# Variants of a minibinder against chemotaxis protein CheW

Target, CheW from Pseudomonadota: MAAASLLDKPAAGGLYLLFRLGEDRYALDVHEVVEVLPLRRLKQVPEAPEWVAGVFQHRGRMVPVLDMSRRVLKRPAHVRNSTRLVLVRFDARQGDASPVLGLVLEQATDTLRLPSAAFRPSGLEAGQPGYLGPVQQDVEGLVQRIEVASLLDDALRALLFQPVEQG

Starting binder: NNYQATNEIIELVIEGFDVKIVILTSKEGKVKYLVAVKDQEDPERFDVFTINEKISMDEVLEIVRKAIEKLKQ

Nothing was measured in the laboratory; all structures and effects on binding were predicted by a model.

1. The binder was edited from A to V at position 36 and N to Y at position 52. A36 had grazed target T109 and D110, and N52 had hydrogen-bonded to the backbone of target V34. Predicted binding was weaker than for the starting design, which was retained. Both new residues made only faint contact, and binder V22 left target T111. The lost backbone bond may have contributed.

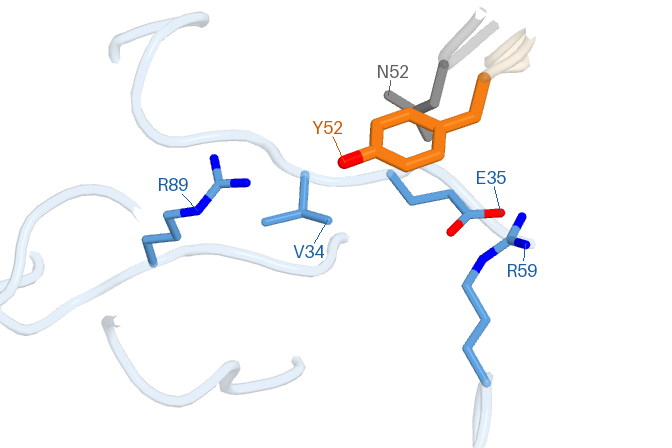
N to Y at position 52, with the old side chain in gray, the new in orange, and target V34, E35, R59 and R89 in blue. Dashes in these pictures mark polar contacts in a single prediction; the text follows the consensus of the predictions, so the two can differ.

2. The edits were E to P at position 11 and L to M at position 12, where both residues had brushed target L6. In terms of predicted binding, this was a large step backward from the starting design. The binder could not be placed reliably, possibly because proline, lacking a backbone amide hydrogen, disrupted its first strand.

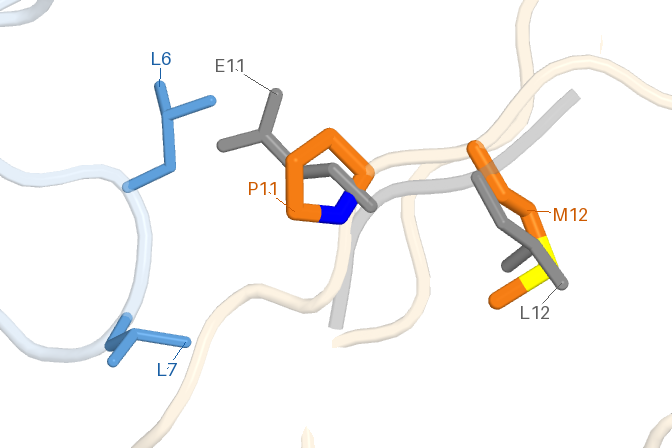
E to P at position 11 and L to M at position 12, near target L6 and L7.

3. This candidate carried V to W at position 22 and L to R at position 34. V22 had rested on target L15 and T111, and L34 on target V30 and T111. Computed affinity trailed far behind that of the starting design, and no dependable binding mode emerged. A bulky ring and a charge were probably hard to accommodate on this largely nonpolar patch.

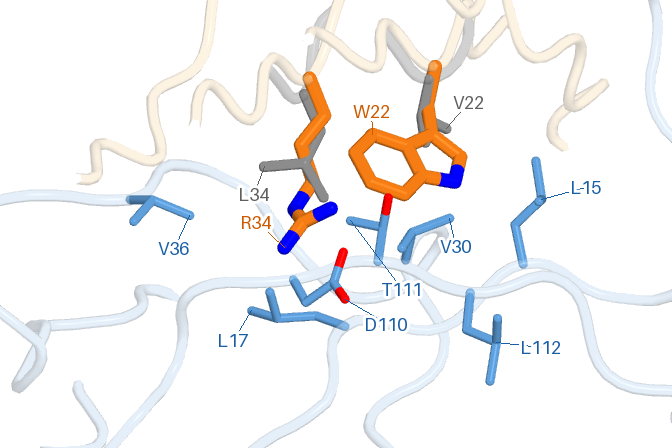
V to W at position 22 and L to R at position 34, overlaid on the earlier pose beside target L15, V30 and T111.

4. The binder was changed from A to E at position 5 and I to F at position 10. A5 had lightly touched target H31, while I10 had no consistent contact. No net effect on binding was predicted, and the starting design stayed. Binder E5 and N7 both settled against target H31, with N7 adding a hydrogen bond, but these contacts brought no evident benefit.

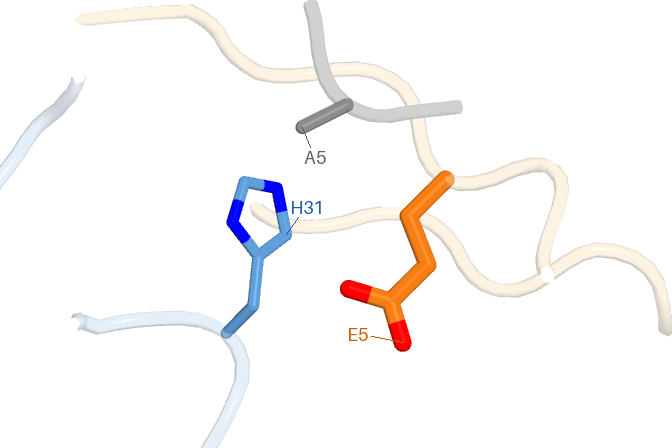
A to E at position 5, beside target H31.

5. The edits were K to G at position 20 and F to L at position 49. K20 had formed a salt bridge with target D110 and a hydrogen bond to the backbone of target T111; F49 had skimmed target V36. Modelled binding strength was far lower than for the starting design, and the placement was uncertain. Glycine could supply neither lysine interaction, a likely part of the cost.

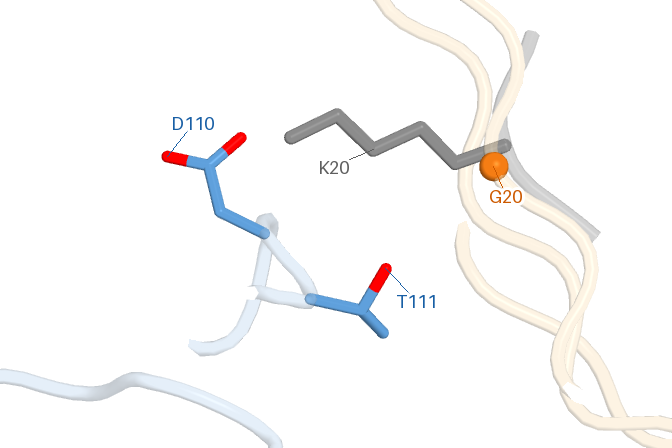
K to G at position 20, with target D110 and T111.

6. This candidate combined A to S at position 5, at the edge of target H31, with V to W at position 22, against target L15 and T111. For predicted binding, it was a step backward from the starting design. No reliable complex was obtained. Both candidates with W22 had fared poorly, suggesting limited room there, although neither isolated that edit.

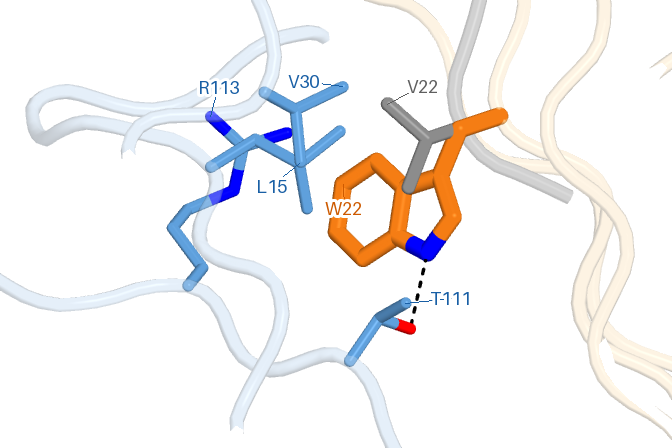
V to W at position 22, among target L15, V30, T111 and R113.

7. The edits were N to Y at position 7 and V to S at position 22. N7 had made a backbone hydrogen bond to target R113, and V22 had covered target L15 and T111. Expected affinity fell short of the starting design's. Y7 lay against target G13, G14, L15 and R113 and bonded to the G14 backbone. However, S22 scarcely reached the valine's partners, and binder T50 lost its bond to target V36. These losses may have outweighed the tyrosine's contacts.

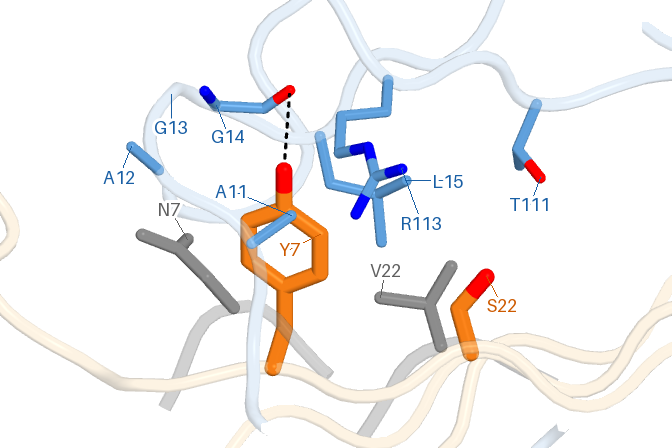
N to Y at position 7 and V to S at position 22, with target G13, G14, L15, T111 and R113.

8. The binder was changed from L to I at position 24 and D to Y at position 47. L24 had contacted target V30 and H31, and D47 had formed a salt bridge with target R84. Binding was predicted to be impaired relative to the starting design. The binder shifted; I24 kept the same partners, but Y47 only grazed the arginine, making the lost charge pair the likelier cause.

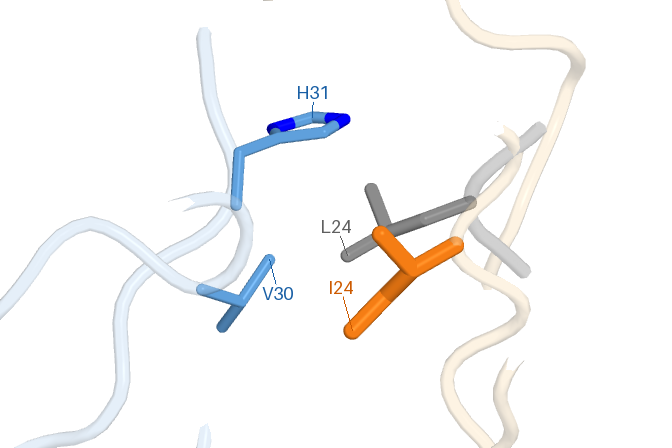
L to I at position 24, beside target V30 and H31.

9. This candidate carried F to R at position 46 and T to W at position 50. F46 had lain against target N81, S82 and T109; T50 had touched target E35 and V36 and bonded to the latter's backbone. Predicted binding strength dropped far below that of the starting design, with no trustworthy placement. Replacing two fitted residues of the binder's fourth strand probably disrupted that side of the interface.

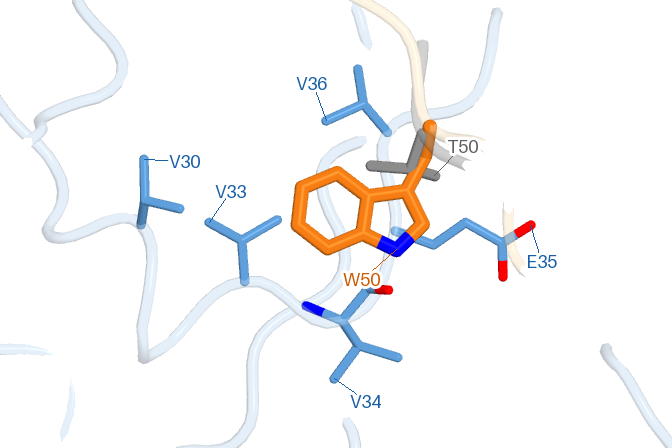
T to W at position 50, near target V34, E35 and V36.

10. The edits were E to S at position 11, which had brushed target L6, and F to Y at position 46, which had contacted target N81, S82 and T109. In terms of computed binding, this was a setback, and the starting design remained the best design so far. The complex was too uncertain for contacts to explain the result.

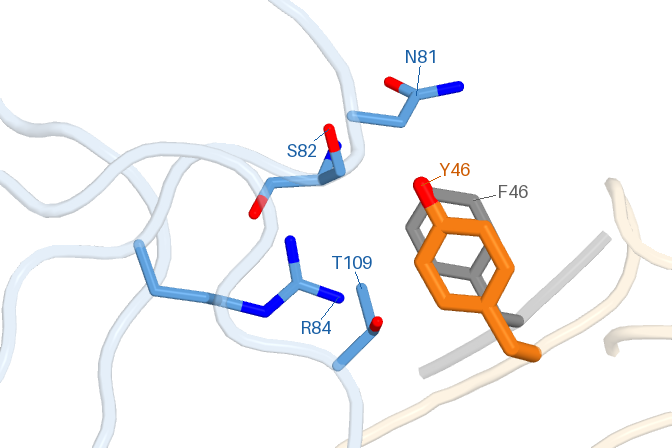
F to Y at position 46, with target N81, S82, R84 and T109.

11. This candidate combined K to F at position 32 with A to F at position 36. K32 had touched target V34 and bonded to the backbone of target V33, close to the like charge of target R89. A36 had barely reached target T109 and D110. Predicted affinity far exceeded that of the starting design, and both edits were carried forward. In a shifted pose, F32 rested on target V33 and V34, and F36 spanned target T109, D110 and T111. Binder S26 and K27 gained hydrogen bonds to target D96 and A92, respectively. Filling the space at position 36, relieving charge repulsion, or both may have helped.

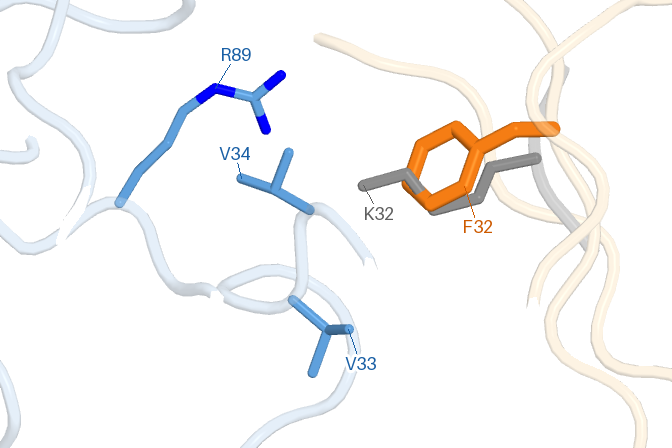
K to F at position 32, near target V33, V34 and R89.

12. The binder was changed from E to R at position 28 and L to M at position 34. E28 had sat against the similarly charged target D96, and L34 against target V30 and V36. A large impairment of binding was predicted relative to candidate 11. The binder moved, R28 found no steady partner, and M34 contacted target V30 and V33. The hydrogen bonds from binder S26 and K27 disappeared. Branched leucine may have fitted this patch better than flexible methionine.

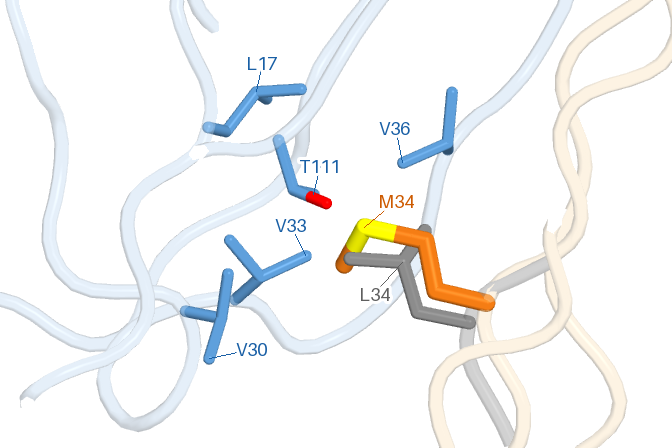
L to M at position 34, among target V30, V33 and V36.

13. The edits were Q to D at position 4 and A to D at position 5, neither of which had a stable target contact in candidate 11. Modelled binding strength was lower than for that design. The aspartates also found no partners. Contacts elsewhere were both gained and lost, including loss of the bonds from binder S26 and K27, and offered no clear explanation.

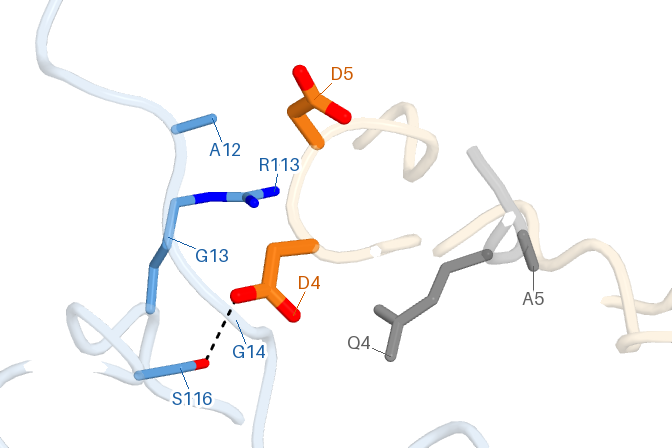
Q to D at position 4 and A to D at position 5, with the old binder overlaid on the new pose near target A12, G13 and G14.

14. This candidate paired E to R at position 28, beside target D96, with F to Y at position 46, against target N81, S82 and T109. For predicted binding, it was a large step backward from candidate 11. Yet R28 formed a salt bridge with target D96, and Y46 added hydrogen bonds to target N81 and S82, while those from binder S26 and K27 were lost. The contacts did not account for so large a drop, though the cost of removing water from the tyrosine hydroxyl would also fit candidate 10.

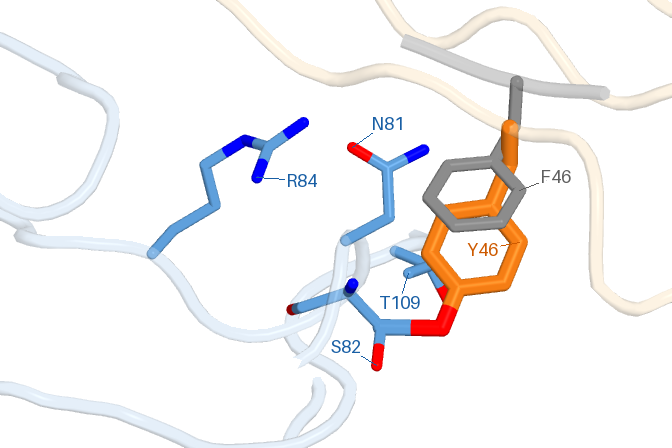
F to Y at position 46, beside target N81, S82, R84 and T109.

15. The edits were F to M at position 32 and V to W at position 48. F32 had covered target V33 and V34; V48 had touched target T109 and made a backbone hydrogen bond to target R84. Computed affinity lagged far behind that of candidate 11, still the best design so far. M32 retained only target V33. W48 kept the backbone bond and reached target L17, V36, R84, V86 and A108 as the binder shifted. Tryptophan may have been too large, although its effect could not be separated from methionine's.

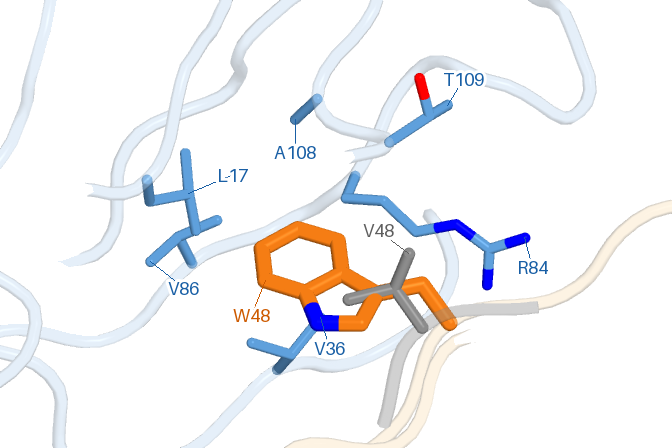
V to W at position 48, among target L17, V36, R84, V86 and A108.

16. The binder was changed from N to Y at position 7 and V to F at position 48. N7 had no steady contact in candidate 11, while V48 had touched target T109 and bonded through its backbone to target R84. Enhanced binding was predicted, and this became the best design so far. In a shifted pose, Y7 paired backbones with target A11, contacted target L15 and bonded to target R113. F48 kept the backbone bond and nestled among target L17, V36, R84 and A108. Either ring may have improved the fit. The bonds from binder S26 and K27 were lost here too, so they appeared dispensable.

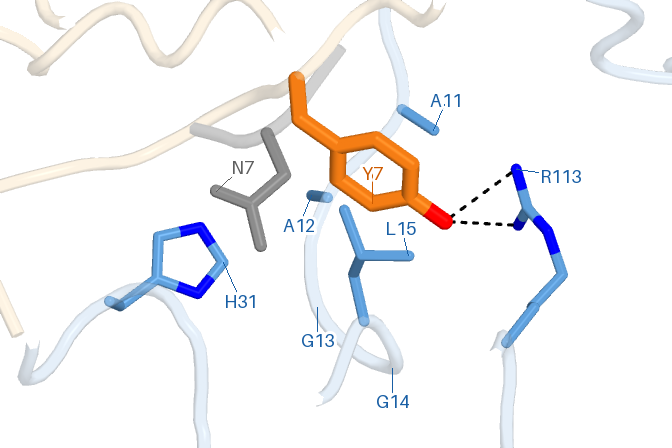
N to Y at position 7, with target A11, L15 and R113.

17. This candidate carried T to Y at position 6 and E to F at position 8. Both old residues had touched target P10, and T6 also target A11. Predicted binding strength was about level with that of candidate 16, which was retained. Both rings met target P10 and F8 also reached target K9, but position 6 left target A11 and binder Y7 no longer leaned on target R113. The changes may have cancelled out.

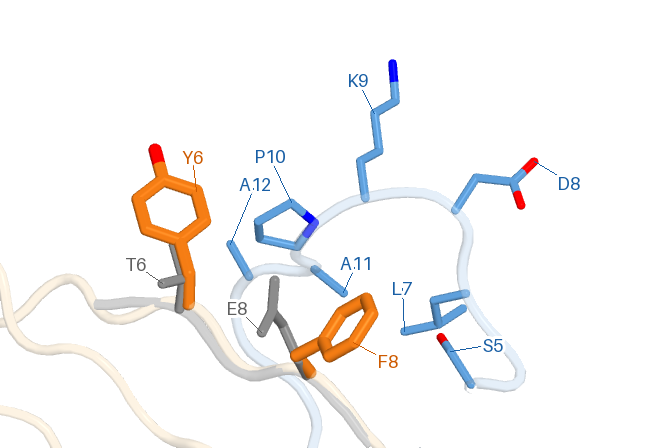
T to Y at position 6 and E to F at position 8, near target K9, P10 and A11.

18. The edits were A to Y at position 5 and F to K at position 32. A5 had skimmed target A11, A12, G13 and H31, and F32 had rested on target V33 and V34. In terms of predicted binding, this improved on candidate 16, and both edits were kept. Y5 paired backbones with target G13, lay against target L15, V30 and H31, and hydrogen-bonded to target D29 and the backbones of target G14 and L15. K32 bonded to the backbones of target V33 and V34, despite nearby target R89. The tyrosine's network plausibly contributed, and the return of lysine suggested that candidate 11 had owed more to F36 than to F32, although neither effect was isolated.

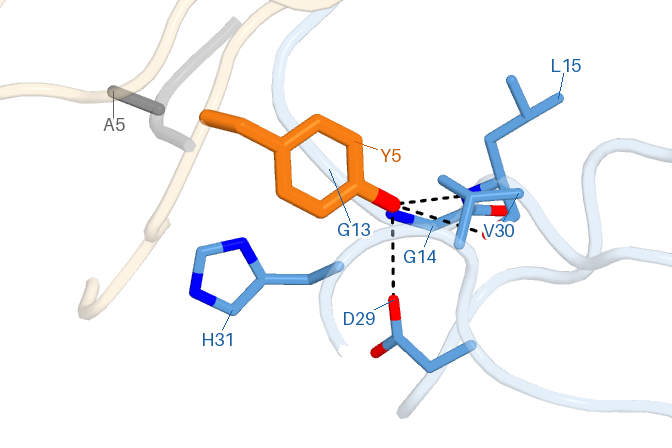
A to Y at position 5, among target G13, G14, L15, D29, V30 and H31.

Candidate 18 was the best design overall, with a confidently modelled interface and far stronger predicted binding than the start. It differed from the starting binder by Y5, Y7, F36 and F48.

Final binder: NNYQYTYEIIELVIEGFDVKIVILTSKEGKVKYLVFVKDQEDPERFDFFTINEKISMDEVLEIVRKAIEKLKQ

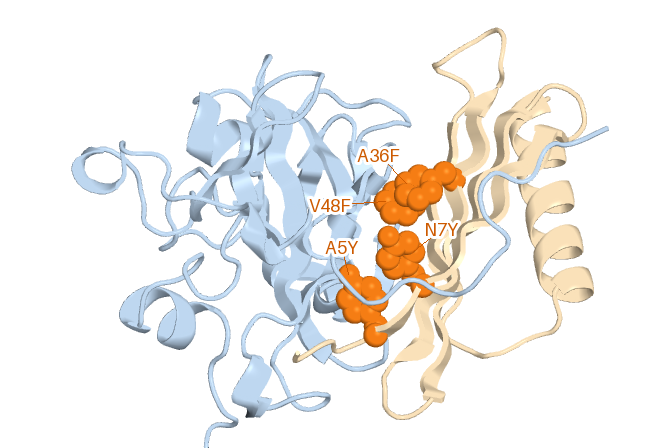
The final complex, with the target in pale blue, the binder in pale orange and side chains that differ from the start as orange spheres.

Against CheW, the predictions favored aromatic side chains in two regions. Tyrosines at binder positions 5 and 7 lay along target A11 to L15, combining ring packing with backbone pairing. Phenylalanines at positions 36 and 48 covered target L17, V36 and A108 to T111. Because edits came in pairs, each residue's share remained an inference.

Around these, the favored designs kept aliphatic V22, L24 and L34 against target L15 and V30, and F46 against target N81, S82 and T109. They also kept a positive side chain at position 20 for target D110, a negative one at position 47 for target R84, and small polar T50 and N52 for the target backbone at V36 and V34. Position 32 accommodated either lysine or phenylalanine.

The predictions disfavored candidates that removed either salt bridge, put proline in the first strand, replaced binder V22, L34 or F46, placed aspartates at positions 4 and 5, or introduced tryptophan at position 48 or 50. Additional contacts alone did not ensure better predicted binding, which seemed to depend on matching side-chain size to the available space while preserving the polar anchors.